The target is a DNA-binding protein from Vibrionales, or possibly one domain of it. Its binding site is largely helical, with alanines and leucines lying among charged side chains and flanked by loops.

Target sequence: MSTISPVIPAPFVTYEEYSRVSGLPVGTIKDYVAQGKIVVKKKDRTKGRAFVNMVAMHELAAREAKELLG

The starting minibinder has 94 residues: SVDDNAIVYYLAIRSKKSGERYAVIVVEGGGRTEVHLKKVKDPDVYHLFRFMNGIFIRQISERFGISEDEIRSLIESGDPELLANRLKELIAAQ

Structure prediction before any mutation:
Amino acid sequence: MSTISPVIPAPFVTYEEYSRVSGLPVGTIKDYVAQGKIVVKKKDRTKGRAFVNMVAMHELAAREAKELLG
Amino acid sequence: SVDDNAIVYYLAIRSKKSGERYAVIVVEGGGRTEVHLKKVKDPDVYHLFRFMNGIFIRQISERFGISEDEIRSLIESGDPELLANRLKELIAAQ
């Protein structure tokens, strides 16, 4: 048996990639980003493709799951 | 509390019977695996778990040899107790 921490296959994924994996429409993903519910990669410039920070999302979710357990 | 060495997998599911939001949380550590069903009262926490469902469906499938389609079907059924109990059964069969 391995101690498989949930493997994050890519630390940053585009909204399109996240949509394909999650089944959520891109419009929903954009709404959740605007609401602060999805953490995105910090941009150096105003231009550029948006990415979900999958490492941050995983850490937030794992912390919340552990809190639910007690 | 959960051990520092434990691996945690979680799946968000909404009950079709009650409309209540749940998480099924799989904890692996200390040579054993536990499956927990917890109500999630904060919708922001539920949405956070829901965003992760696709990743954890794959990871549970890879770790325990359970079909991704079966996990998706259980989530879509909207029966949190069934999902938790079925995962418990399938993991124990390993």

All structures and binding outcomes here are computational estimates, and none has been measured. Each variant is compared with the template, the best design so far.

Problem: Gain, loss or no change in predicted binding from isoleucine in place of the binder's Val2?

Solution: No change. Both branched side chains rest against the target's Lys66 and Leu69 from this loop position. Binder Arg50 gains a hydrogen bond to the backbone of target Ser22, without evident benefit.

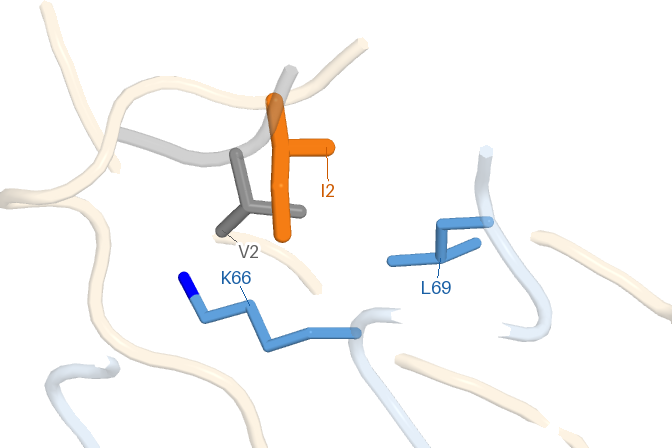
Isoleucine (orange) in place of Val2 (gray), with target Lys66 and Leu69 (blue). Here and below, any dashes link polar atoms that lie close in one sampled model; the text counts only contacts that most of the models share.

Problem: Would glutamine in place of Ile25 make the binder better?

Solution: Probably not; it looks worse. Ile25, on the second strand, meets the target's Ala65, Leu68 and Leu69, while the variant cannot be placed reliably. A polar amide likely suits this greasy patch poorly.

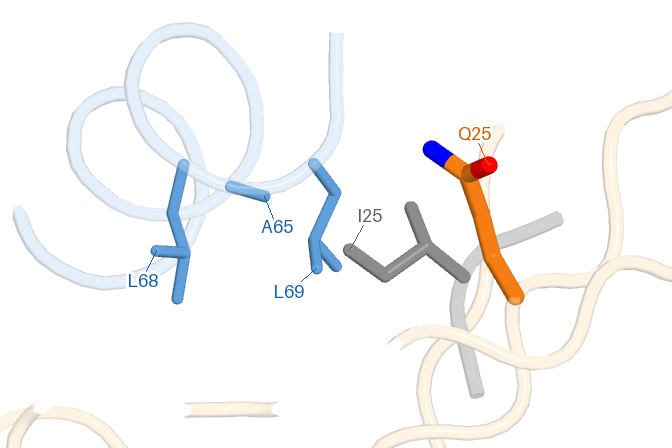
Glutamine in place of Ile25, with target Ala65, Leu68 and Leu69.

Problem: True or false: tryptophan in place of Val2 would boost the binder's affinity.

Solution: False; predicted affinity stays level. Tryptophan gives up valine's contacts with target Lys66 and Leu69, suggesting they are dispensable, although binder Arg50 again bonds to target Ser22.

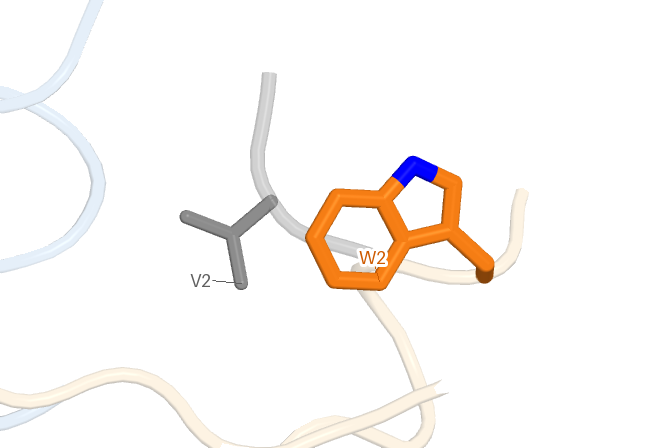
Tryptophan in place of Val2, with the old binder laid onto the new pose.

Problem: Is tyrosine in place of the binder's Phe49 an upgrade?

Solution: No, a predicted downgrade. Phe49, on the first helix, nestles among target Ala61, Glu64, Ala65 and Leu68. With tyrosine, no dependable binding arrangement emerges; its hydroxyl may be costly to bury or may not fit.

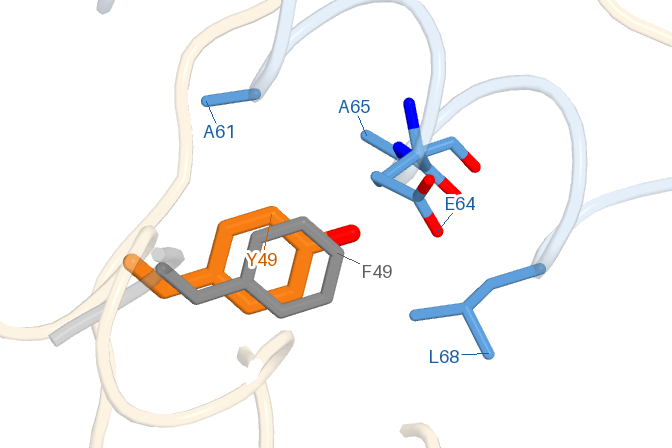
Tyrosine in place of Phe49, with target Ala61, Glu64, Ala65 and Leu68.

Problem: With phenylalanine in place of Ala84, does the binder hold on as well as before?

Solution: Yes, just as well, by prediction. Neither residue consistently reaches the target from the third helix. Elsewhere, binder Arg50 bonds to target Ser22, and binder Tyr10 loses target Ala62.

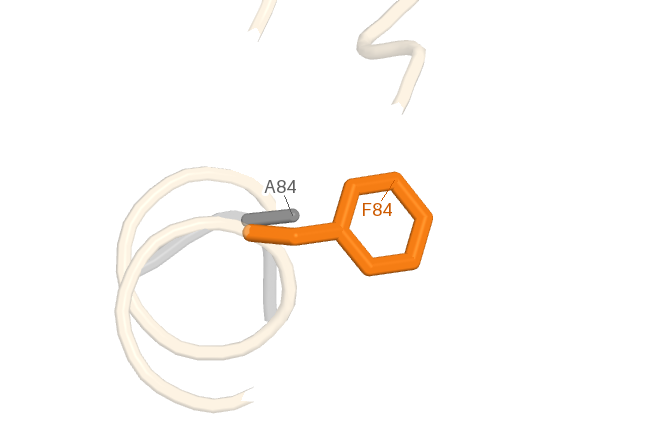
Phenylalanine in place of Ala84, with the old binder laid onto the new pose.

Problem: Which direction does predicted affinity move with isoleucine in place of the binder's Arg50?

Solution: Nowhere; it stays put. Neither side chain makes a lasting target contact from this first-helix position, so the charge seems unnecessary. Binder Tyr10 again loses target Ala62.

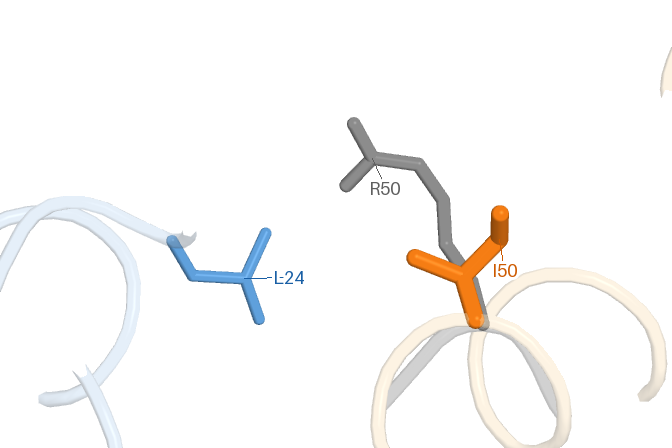
Isoleucine in place of Arg50, with target Leu24.

Problem: Gain, loss or no change from phenylalanine in place of the binder's Leu48?

Solution: A predicted loss. Leucine sits against target Ala61 from the first helix, whereas the variant's placement is uncertain. Both side chains are hydrophobic, so the ring's size or shape is the likely trouble.

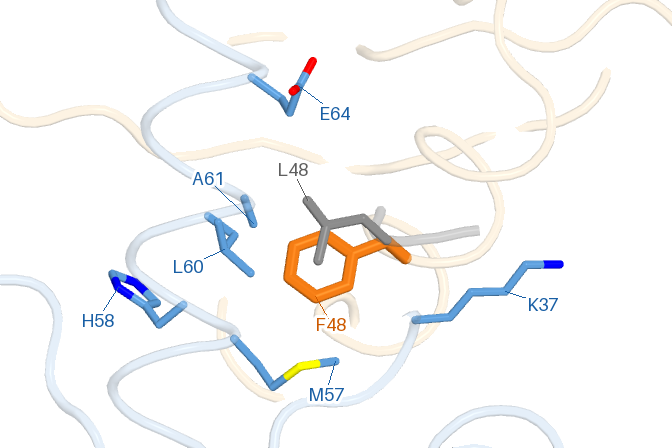
Phenylalanine in place of Leu48, with target residues including Met57, Leu60, Ala61 and Glu64.

Problem: Would tyrosine in place of Ile7 make the binder better?

Solution: Probably not; it looks unchanged. Isoleucine, on the first strand, touches target Ile4, while tyrosine finds no regular partner, and binder Tyr10 loses target Ala62. The starting design remains the template.

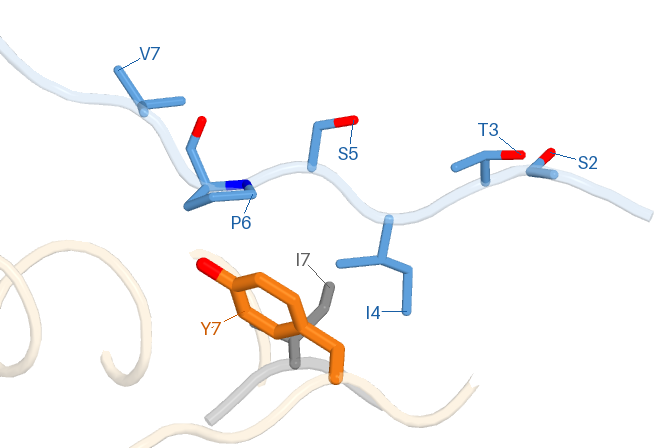
Tyrosine in place of Ile7, with target Ser2 through Val7.

Problem: True or false: proline in place of Tyr10 would boost the binder's affinity.

Solution: True; predicted affinity rises greatly, and this variant becomes the template. On the first strand, tyrosine covers target Ala61, Ala62 and Ala65, whereas proline touches only Ala65. The backbones of binder Asp4 and Ala6 now hydrogen-bond to target Lys66, and binder Ile7 meets target Pro6, though binder Lys38 loses target Leu68. Compact proline may let the neighboring chain settle closer to the target helix.

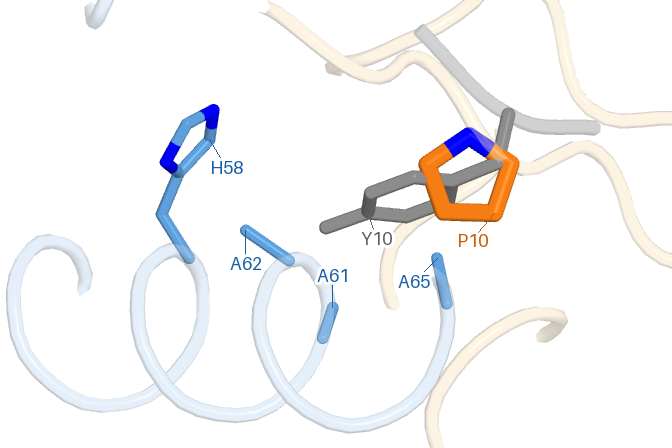
Proline in place of Tyr10, with target His58, Ala61, Ala62 and Ala65.

Problem: Is glutamine in place of the binder's Asp4 an upgrade?

Solution: No, more of a predicted sidegrade. This loop residue bonds to target Lys66 through its backbone, which glutamine can do too.

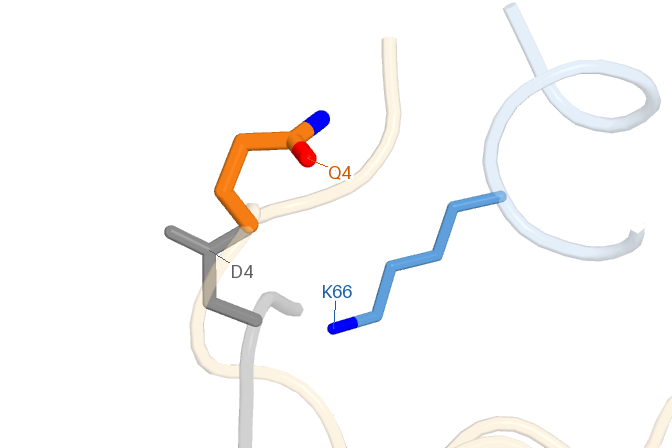
Glutamine in place of Asp4, with target Lys66.

Problem: With phenylalanine in place of Ile7, does the binder hold on as well as before?

Solution: Yes, it is expected to hold just as well. The ring drops isoleucine's contact with target Pro6. As with tyrosine, losing contact here appears to cost little.

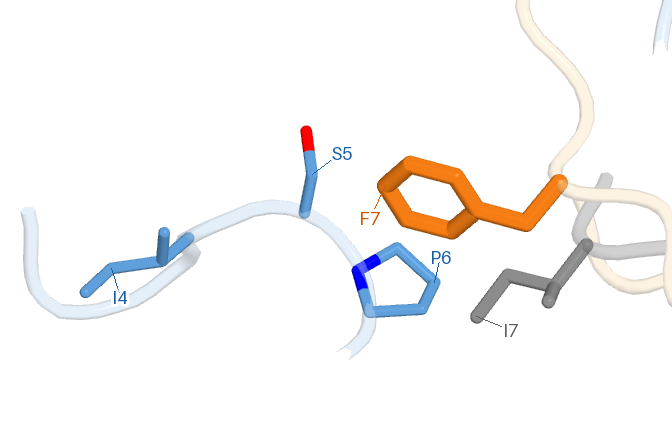
Phenylalanine in place of Ile7, with target Ile4, Ser5 and Pro6.

Problem: Which direction does predicted affinity move with isoleucine in place of the binder's Val40?

Solution: Nowhere; it stays put. This loop position only grazes target Leu68, with or without the extra carbon. Binder Ile7 slips off target Pro6 without apparent penalty.

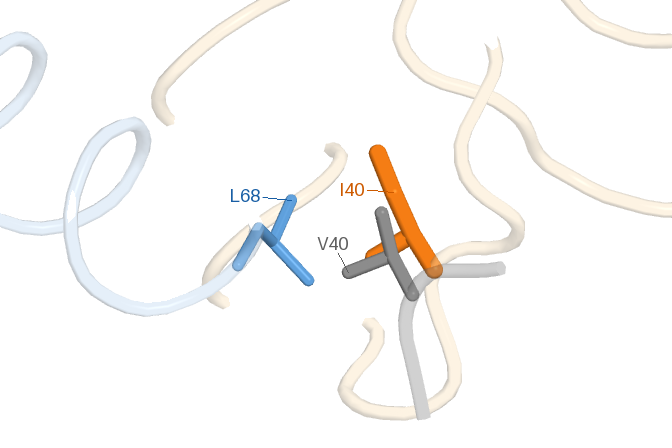
Isoleucine in place of Val40, with target Leu68.

Problem: Gain, loss or no change from alanine in place of the binder's Phe51?

Solution: A large predicted gain, and the mutation joins Pro10 in the template. From the first helix, phenylalanine contacts target Tyr18, Leu24, Tyr32, Ile38, Val52 and Met57, with a backbone hydrogen bond to Tyr18. Alanine instead lies against Tyr18, Val21 and Ser22.

Binder Asp44 now touches and hydrogen-bonds to target Tyr32, and binder His47 bonds to the backbone of target Ser22. Binder Val2, Ile7 and Leu48 lose target Lys66, Pro6 and Glu64, respectively. Despite its broad contacts, the ring may prevent the helix from seating well.

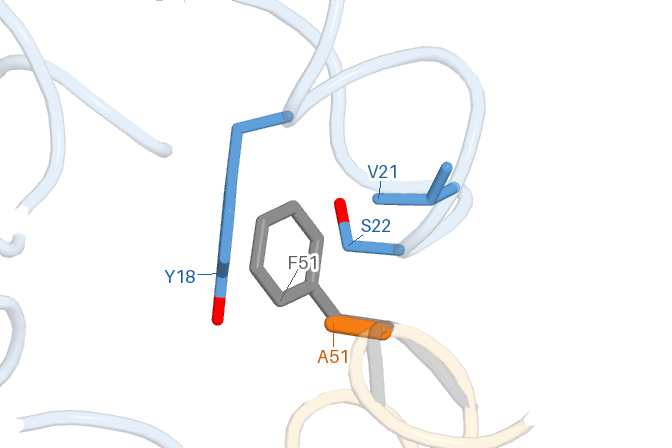
Alanine in place of Phe51, with target Tyr18, Val21 and Ser22 and the old binder laid onto the new pose.

Problem: Would valine in place of Ile55 make the binder better?

Solution: Probably not; it looks unchanged. The shorter side chain on the first helix keeps target Ile8 but loses target His58, a contact that seems to add little.

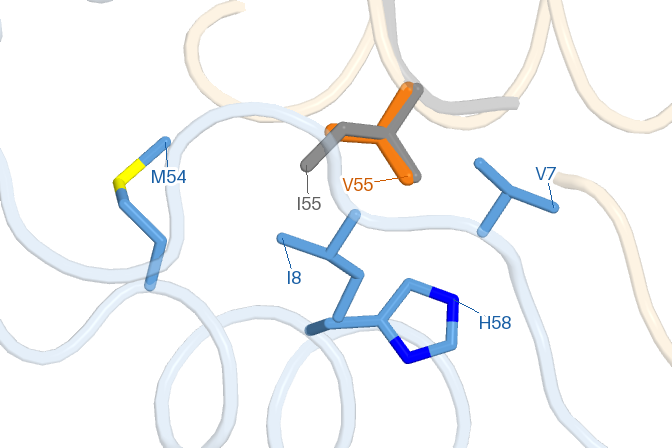
Valine in place of Ile55, with target Val7, Ile8, Met54 and His58.

Problem: True or false: isoleucine in place of Val40 would boost the current template's affinity.

Solution: False; computed affinity stays level. Even with Ala51 in the binder, either residue merely brushes target Leu68.

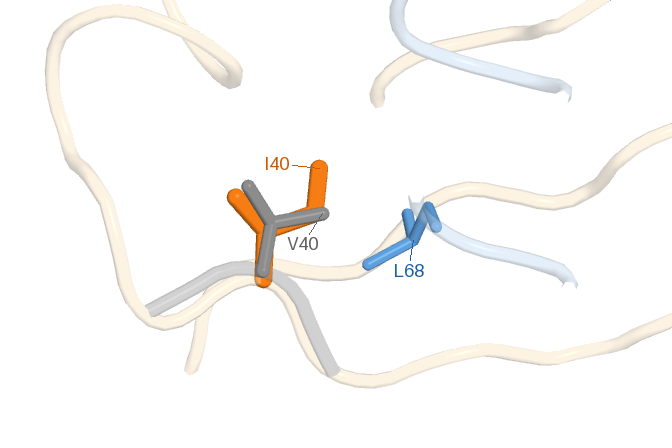
Isoleucine in place of Val40, with target Leu68.

Problem: Is glutamate in place of the binder's Lys39 an upgrade?

Solution: Yes, a predicted upgrade, and the mutation is kept. Either residue scarcely reaches target Leu68 from the third strand. Binder Leu48 regains target Glu64, but the contacts do not explain why reversing this charge helps.

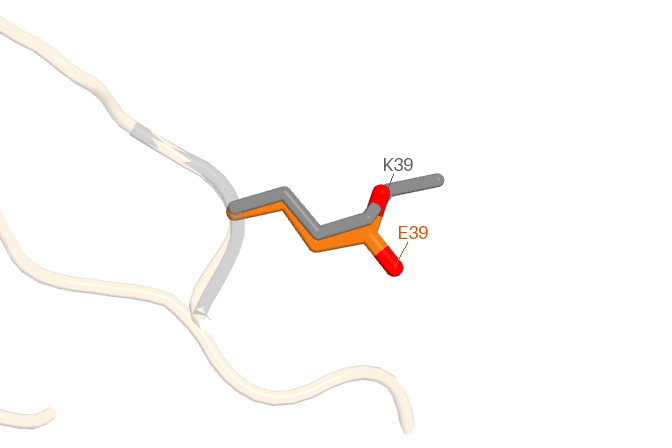
Glutamate in place of Lys39.

The best design combines Pro10, Glu39 and Ala51 and is predicted to bind far better than the start: SVDDNAIVYPLAIRSKKSGERYAVIVVEGGGRTEVHLKEVKDPDVYHLFRAMNGIFIRQISERFGISEDEIRSLIESGDPELLANRLKELIAAQ

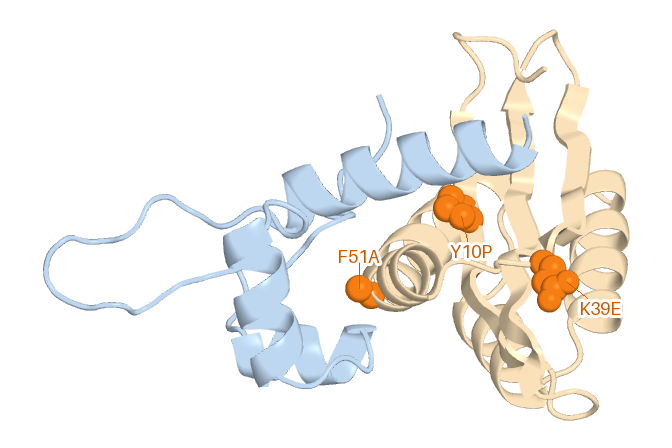
The final complex, with the target pale blue, the binder pale orange and the mutated side chains as orange spheres.

The predictions favor hydrophobic side chains along the target helix from Met57 to Leu69. Binder Ile25, Leu48 and Phe49 appear central, supported by Val8, Met52 and Phe56, which are not varied here. Avoid glutamine at 25, phenylalanine at 48 and tyrosine at 49, where added polarity or bulk seems poorly tolerated.

They also favor compact residues over aromatic rings at binder positions 10 and 51. Proline at 10 comes with hydrogen bonds from the nearby binder backbone to target Lys66, and alanine at 51 with bonds from binder Asp44 and His47 to target Tyr32 and Ser22. Glutamate is preferred to lysine at 39, for unclear reasons, while the mutations tried at 2, 4, 7, 40, 50, 55 and 84 make little difference.